Biochemist: The target is a DNA-binding HxlR family transcriptional regulator from Bacteroidota, possibly just one domain of it: MDLVEPISHQACTGMLTAVGDSLYVIGGKWKLRVIVALRGGNKRFNEIQRTLDGISARVLSSELKELEMNGFVKRIVHTQSPVVVEYQITDYAGTLNEVLQALAEWGTQHRDKIRRER

The starting nanobody, numbered sequentially along its chain, is: QVQLQESGGGLVQPGGSLRLSCAASGFTFSSYFMRWYRQAPGEEREFVAFITPKLRITNYADSVKGRFTISRDNGKNTLYLQMNSLKPEDTAVYFCVASLDYEDRSWGQGTQVTVSS

Predicted starting complex, target first:
């Protein structure tokens, strides 16, 4: 039956802590999707909002502030007339590339399974 | 343009094994979700197995679980299906299927597998 062996109590506790730390920083509905939206290049606020269908401006503003505080997104202000504000993914956000790949692959396989089962 | 060519089908006795291959070209194979489907005479195409591009997460139809193994070699642009403990009900044309997502599927020509006593 099992290609996956039960993990030890210590390994289980360590995994719970690490997953908790991850979700604290990048959890929720929108943070990782904002990062994905910015992987295609710098965007202004309304461009991000259009890419993320269904996010309110209030929620997007909050998510961007948290992502900036945690070092994943940089807010760039161009002070020439007119003033333009863009958001840019940081090099540190690159450490999430495999996490994003895993979520995308798992999410796709799950959606495919659900559609087959109806 | 997606090109998929299956091979490795044939006639085999019940309990035997076959390994199907699907050679892929015309696209970035390592970015595509890959599937095997099969179709017996007079029946609709039936899902067999699924594998994701880079993490190789797999899923199988209940009827083949434990007997069939899907795999891929991204360096050789090739998808595989190892079929063990074959039964007469596994007789079908087997299709290699590629997509970037679940809706834009490209299908191969198929390879015949016949399991007969």
């Amino acid at each position: 039956m099992d290609l996956v062996e039960p993990i030890s109590h210590q390994a289980c506790t360590g995994m719970l802590t690490a997953v908790g730390d991850s979700l604290y920083v990048i959890g929720g509905k929108w943070k990782l999707r904002v990062i994905v939206a910015l992987r295609g290049g710098n965007k202004r606020f309304n461009e991000i909002q259009r890419t993320l269908d269904g996010i309110s401006a209030r929620v997007l503003s909050s998510e961007l502030k948290e992502l900036e505080m945690n070092g994943f997104v940089k807010r760039i202000v161009h002070t020439q007339s007119p003033v333009v504000v863009e958001y840019q993914i940081t090099d540190y956000a690159g450490t999430l590339n495999e996490v994003l790949q895993a979520l995308a692959e798992w999410g796709t396989q799950h959606r495919d399974k659900i559609r087959r089962e109806r | 343009q997606v090109q998929l060519q299956e091979s490795g089908g044939g006639l085999v006795q019940p309990g035997g094994s076959l390994r199907l291959s699907c050679a892929a070209s015309g696209f970035t194979f390592s970015s595509y979700f890959m599937r095997w489907y099969r179709q017996a005479p007079g029946e609709e195409r039936e899902f067999v197995a699924f594998i994701t591009p880079k993490l190789r997460i797999t899923n199988y139809a209940d009827s083949v679980k434990g007997r069939f193994t899907i795999s891929r070699d991204n360096g050789k642009n090739t998808l595989y299906l190892q079929m063990n403990s074959l039964k007469p009900e596994d007789t079908a044309v087997y299709f290699c299927v590629a997509s970037l997502d679940y809706e834009d599927r490209s299908w191969g020509q198929g390879t015949q597998v016949t399991v007969s006593s």

Structural biologist: All structures and binding changes here are computed, and none is confirmed by measurement.

Biochemist: Does changing the binder's threonine 52 to valine, in CDR2, leave binding intact?

Structural biologist: No, it is predicted to impair binding. Thr52 rests against the target's Glu105 and hydrogen-bonds to it, while the mutant has no reliable pose. Valine is similar in shape but lacks the hydroxyl, so that bond probably matters.

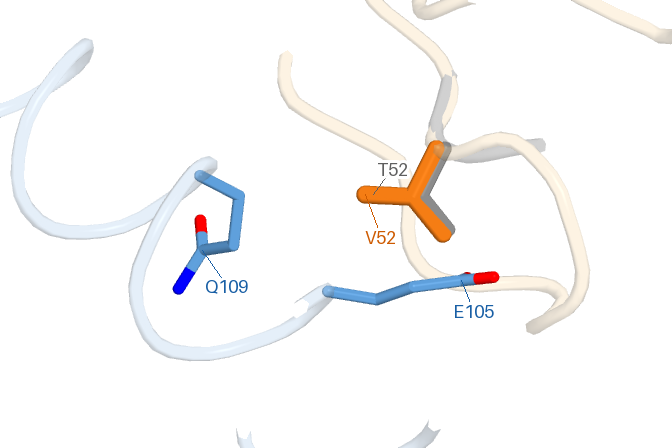
Threonine 52 to valine, overlaid on the earlier pose by target Glu105 and Gln109, with the old side chain gray, the new orange and the target blue. The close-ups each come from a single predicted structure, whose polar contacts are dashed; a bond that most other predictions lack is treated as absent in the text.

Biochemist: Which way does phenylalanine 50 to lysine, also in CDR2, shift affinity?

Structural biologist: Downward; predicted affinity drops. The ring lies against the target's Gln109 and Asp112, and with lysine the complex is uncertain. A flexible, charged chain may be a poor substitute for that nonpolar surface.

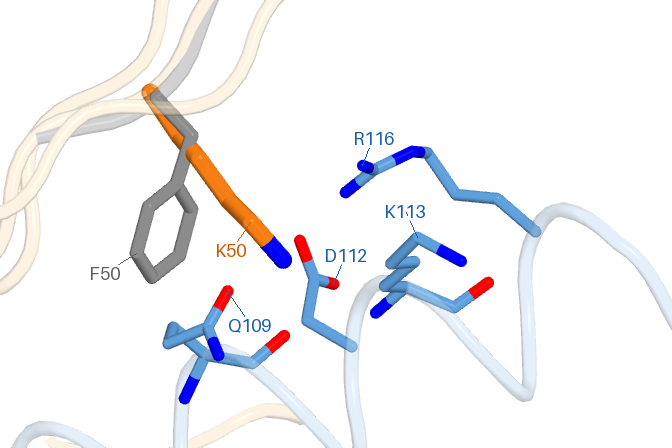
Phenylalanine 50 to lysine, overlaid on the earlier pose near target Gln109 and Asp112.

Biochemist: Does combining threonine 52 to asparagine, isoleucine 57 to leucine and tyrosine 102 to glutamate enhance binding?

Structural biologist: No, it reduces predicted binding, with no dependable pose. Besides Thr52, this disturbs Ile57, which sits against the target's Glu105, Trp106 and Gln109, and Tyr102 in CDR3, which leans on target Arg111 and hydrogen-bonds to Arg115. I can't assign blame among them.

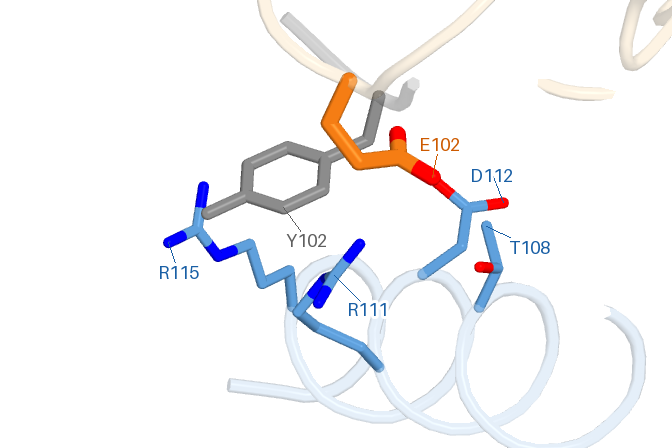
Tyrosine 102 to glutamate, overlaid on the earlier pose near target Arg111, Asp112 and Arg115.

Biochemist: Is a mutant with proline 53 to arginine, leucine 55 to phenylalanine and isoleucine 57 to valine predicted to bind more strongly?

Structural biologist: No, it appears to bind more weakly. All three original CDR2 residues touch the target's Glu105, and Leu55 also meets target Ala102. Losing proline's rigidity could alter the loop, but the mutant can't be placed reliably and no replacement is isolated.

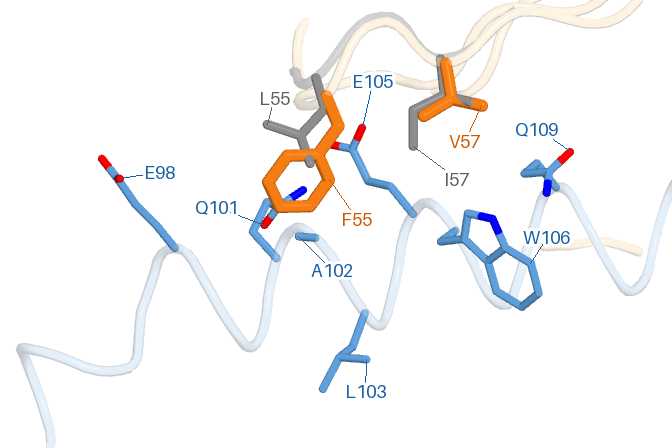
Leucine 55 to phenylalanine and isoleucine 57 to valine, overlaid on the earlier pose near target Ala102, Glu105 and Trp106.

Biochemist: So if I introduce arginine 35 to glycine in CDR1, does binding go down?

Structural biologist: Yes, it is predicted to drop. Arg35 forms a salt bridge with the target's Asp112, and the mutant lacks a convincing pose. Glycine removes the whole side chain and loosens the backbone, so charge need not be the explanation.

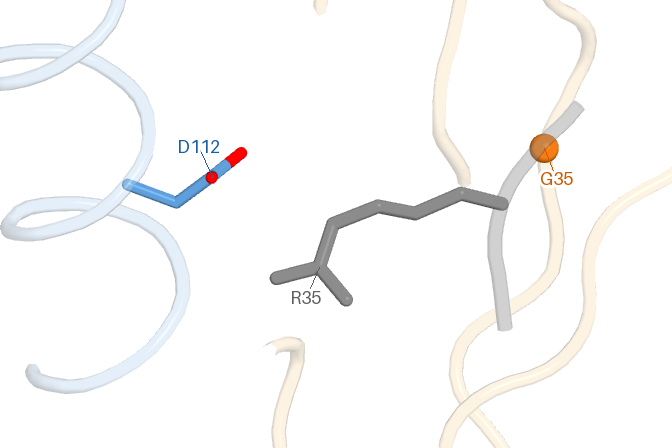
Arginine 35 to glycine, beside target Asp112.

Biochemist: Does glutamate 103 to tyrosine, in CDR3, preserve binding?

Structural biologist: No, it impairs predicted binding and leaves the pose uncertain. The binder's Glu103 makes a salt bridge with the target's Arg115. A neutral ring can't supply that charge pairing, which plausibly explains the loss.

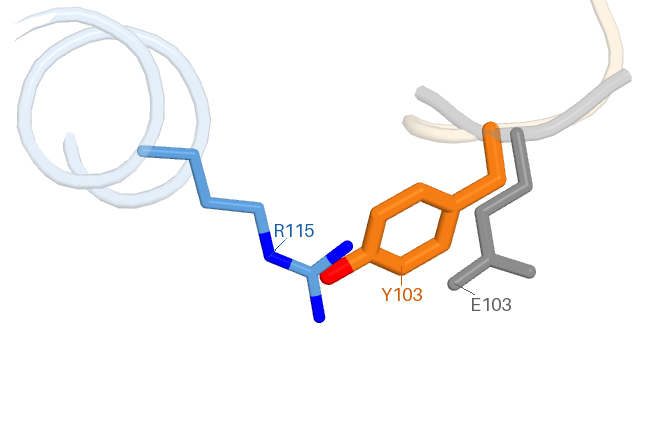
Glutamate 103 to tyrosine, overlaid on the earlier pose beside target Arg115.

Biochemist: Where does affinity go with proline 53 to tyrosine, leucine 55 to asparagine and tyrosine 102 to leucine together?

Structural biologist: Downward, by prediction. This alters both the CDR2 surface facing the target's Ala102 and Glu105 and the CDR3 contact with target Arg111 and Arg115. With no trustworthy pose, the contacts can't say which change hurts.

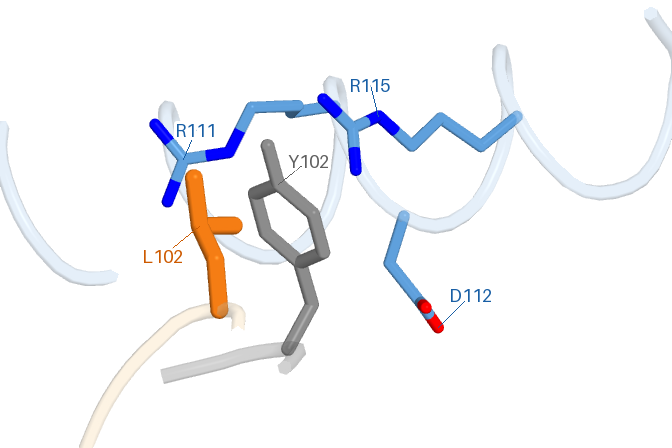
Tyrosine 102 to leucine, overlaid on the earlier pose near target Arg111, Asp112 and Arg115.

Biochemist: Does tyrosine 102 to leucine on its own enhance binding?

Structural biologist: Yes, it enhances predicted binding and becomes the baseline. Leucine gives up the hydrogen bond to the target's Arg115, but still touches Arg111 and Arg115 and adds Thr108 and Asp112. A compact nonpolar group seems to fit this stretch of helix better. That suggests the previous mutant's trouble lies in CDR2.

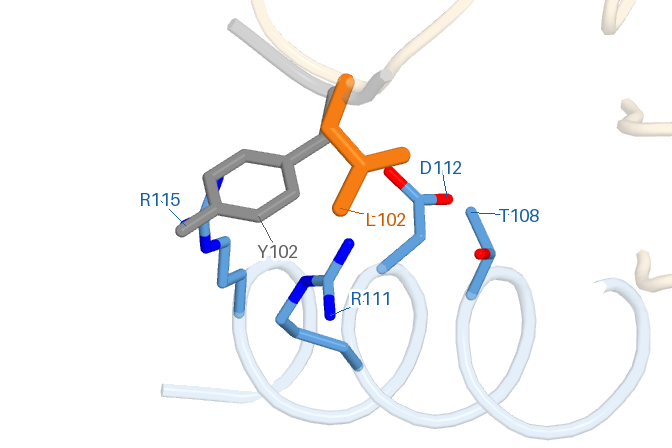
Tyrosine 102 to leucine, among target Thr108, Arg111, Asp112 and Arg115.

Biochemist: On that baseline, is threonine 52 to glycine expected to bind more strongly?

Structural biologist: No, it appears to bind far more weakly, without a credible pose. Thr52 here touches the target's Gln109 as well as hydrogen-bonding to Glu105. Glycine offers neither the hydroxyl nor the bulk.

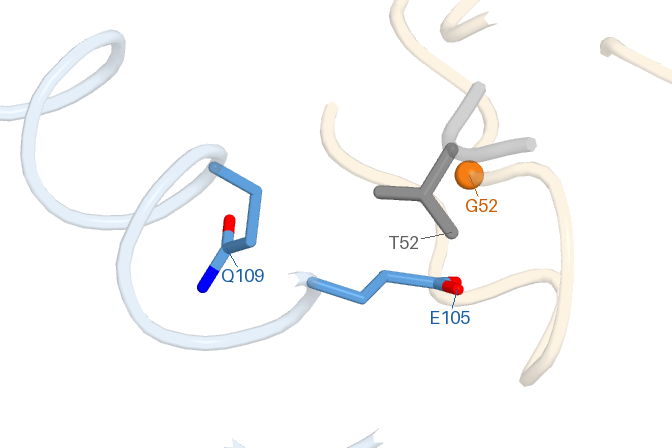
Threonine 52 to glycine, near target Glu105 and Gln109.

Biochemist: If I introduce threonine 52 to isoleucine, leucine 55 to tyrosine and arginine 105 to tyrosine, does binding go down?

Structural biologist: Yes, predicted binding drops sharply, and the pose is unresolved. The binder loses the hydroxyl that bonds to target Glu105, the leucine against target Ala102, and the salt bridge from its own Arg105 in CDR3 to target Asp112. Their separate costs are unknown.

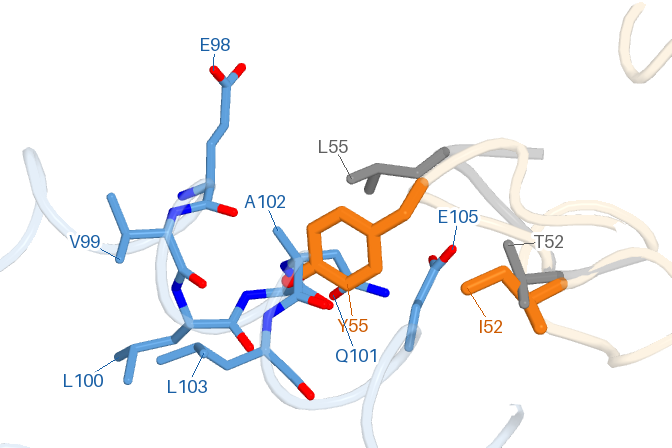
Leucine 55 to tyrosine and threonine 52 to isoleucine, overlaid on the earlier pose near target Gln101, Ala102 and Glu105.

Biochemist: Does threonine 52 to proline leave binding intact?

Structural biologist: No, it is predicted to impair binding severely, and no reliable complex emerges. Proline can't donate a hydrogen bond to the target's Glu105, and placing it just before the binder's Pro53 may also distort the loop.

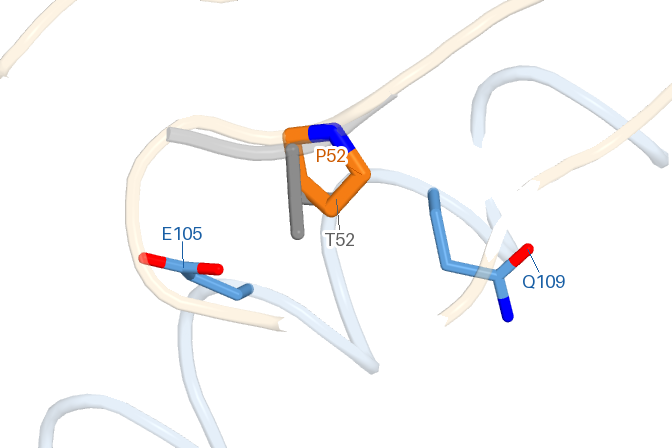
Threonine 52 to proline, overlaid on the earlier pose near target Glu105 and Gln109.

Biochemist: Which way does leucine 102 to isoleucine move affinity?

Structural biologist: Neither way; predicted affinity is about the same, and the baseline keeps leucine. Both isomers contact the target's Thr108, Arg111, Asp112 and Arg115, so the exact branching seems unimportant.

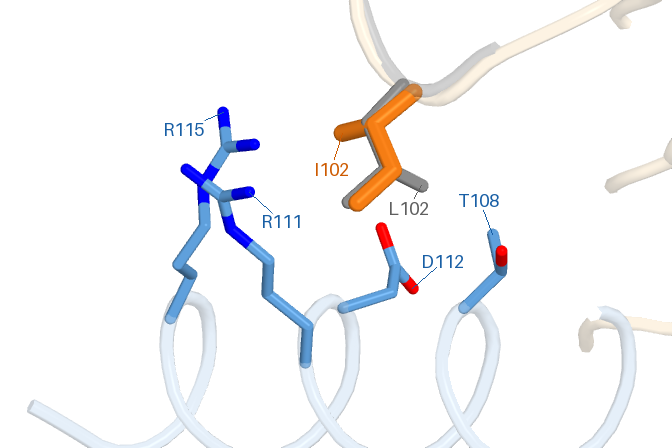
Leucine 102 to isoleucine, among target Thr108, Arg111, Asp112 and Arg115.

Biochemist: Does combining lysine 54 to arginine, arginine 56 to glycine and glutamate 103 to tyrosine enhance binding?

Structural biologist: No, it greatly reduces predicted binding, with no secure pose. In CDR2, Lys54 hydrogen-bonds through its backbone to the target's Glu105, which Arg56 only grazes. Losing the binder's Glu103 bridge to target Arg115 is a likely contributor, since that replacement also hurts alone, but the others may add to it.

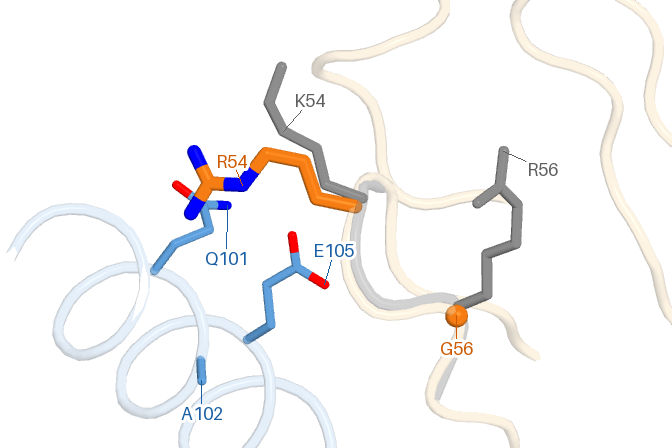
Lysine 54 to arginine and arginine 56 to glycine, overlaid on the earlier pose near target Gln101, Ala102 and Glu105.

Biochemist: Is leucine 55 to phenylalanine, by itself, predicted to bind more strongly?

Structural biologist: Yes, it appears to, and it becomes the baseline. Phenylalanine keeps the contacts with the target's Ala102 and Glu105, including the backbone hydrogen bond, and extends to Glu98 and Gln101. The binder's Lys54 also gains a salt bridge with Glu98. The broad ring seems to cover more of the helix, a benefit that the earlier combination may have masked.

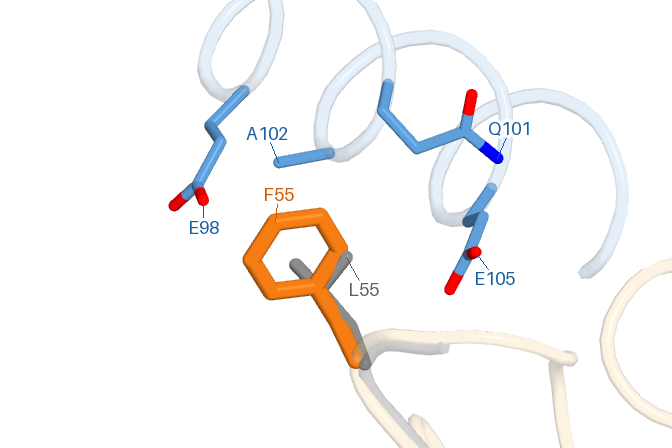
Leucine 55 to phenylalanine, against target Glu98, Gln101, Ala102 and Glu105.

Biochemist: So if I then change phenylalanine 55 to isoleucine, does binding go down?

Structural biologist: Yes, it drops in the prediction. Isoleucine retains the target's Ala102 and Glu105 but no longer reaches Glu98 or Gln101. The Lys54 salt bridge disappears, as does a contact between the binder's Asn59 and target Lys113. Being nonpolar is apparently not enough here; the ring's reach seems to count.

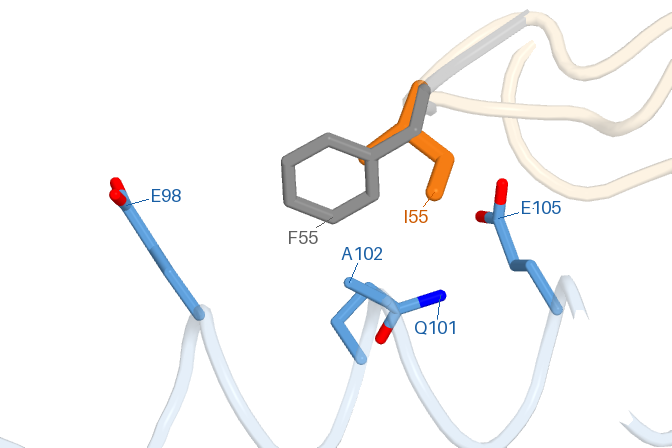
Phenylalanine 55 to isoleucine, near target Glu98, Gln101, Ala102 and Glu105.

Biochemist: Do arginine 35 to glutamine, phenylalanine 50 to leucine and arginine 56 to lysine together leave binding intact?

Structural biologist: Yes, and they improve predicted binding, so all three enter the baseline. The contacts don't explain why. Gln35 only brushes the target's Asp112, and Leu50 keeps target Gln109 but loses Asp112. Lys56 stays marginal at target Glu105, while the binder's Leu102 loses target Arg111. No single replacement earns the credit, but the Arg35 salt bridge is dispensable in this setting.

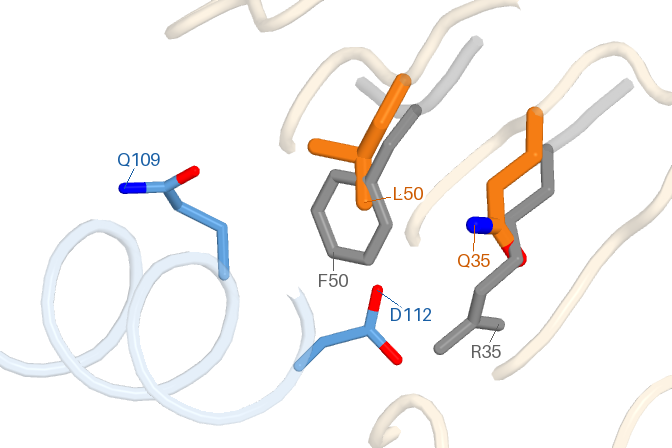
Phenylalanine 50 to leucine and arginine 35 to glutamine, near target Gln109 and Asp112.

Biochemist: In which direction do phenylalanine 33 to histidine, leucine 50 to serine and leucine 102 to phenylalanine shift affinity?

Structural biologist: Downward; affinity is expected to fall, so the baseline stands. His33 in CDR1 keeps the contacts with the target's Glu105 and Thr108, and Phe102 keeps target Thr108 and Asp112. Ser50 hydrogen-bonds to target Gln109, which also gains a contact with the binder's Asn59 and a backbone hydrogen bond with Ile57. However, Ile57 stops packing against Glu105 and Gln109. The new polar contacts may not repay the lost packing, though the replacements can't be separated.

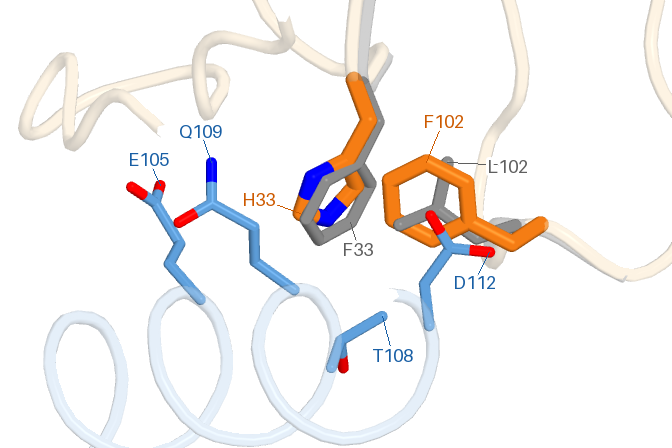
Phenylalanine 33 to histidine and leucine 102 to phenylalanine, near target Glu105, Thr108, Gln109 and Asp112.

Biochemist: Which design is best overall?

Structural biologist: The one carrying arginine 35 to glutamine, phenylalanine 50 to leucine, leucine 55 to phenylalanine, arginine 56 to lysine and tyrosine 102 to leucine. It is predicted to bind far better than the start, with a confidently modelled interface: QVQLQESGGGLVQPGGSLRLSCAASGFTFSSYFMQWYRQAPGEEREFVALITPKFKITNYADSVKGRFTISRDNGKNTLYLQMNSLKPEDTAVYFCVASLDLEDRSWGQGTQVTVSS

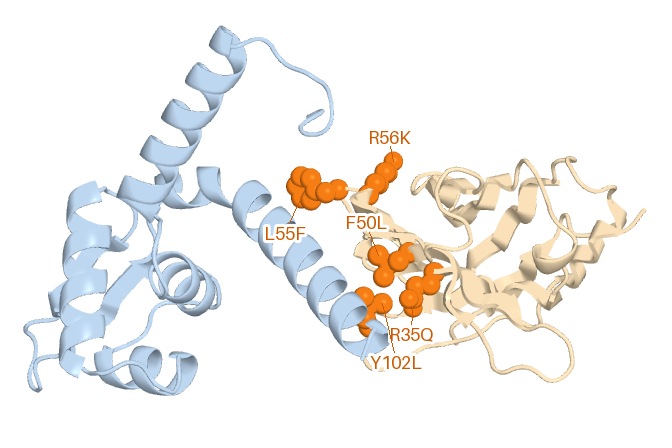
The final complex, with the target pale blue, the binder pale orange and the side chains that differ from the start as orange spheres.

Biochemist: What does this target want from a binder?

Structural biologist: The predictions favor nonpolar cover along its helical surface from Glu98 to Arg116, with well-placed polar partners. The target's Glu105 is central: it hydrogen-bonds to the binder's Thr52 and the backbone at 54 and 55, with Phe33, Pro53 and Ile57 packed around it. Every mutant lacking Thr52 fares worse.

On the binder, they favor phenylalanine at 55 to reach the target's Glu98 and Gln101, and leucine or isoleucine at 102 against target Thr108 and Asp112. Position 50 seems to suit a nonpolar side chain against target Gln109, and the framework's Phe47 rests on target Arg116. The best design also pairs charges: binder Lys54 with target Glu98, binder Glu103 with target Arg111 and Arg115, and binder Arg105 with target Asp112.

The predictions argue against replacing Thr52, and against glycine at 35, lysine at 50, isoleucine at 55 or tyrosine at 103. They also caution against keeping a polar bond for its own sake, since the best design does without those of the original Arg35 and Tyr102.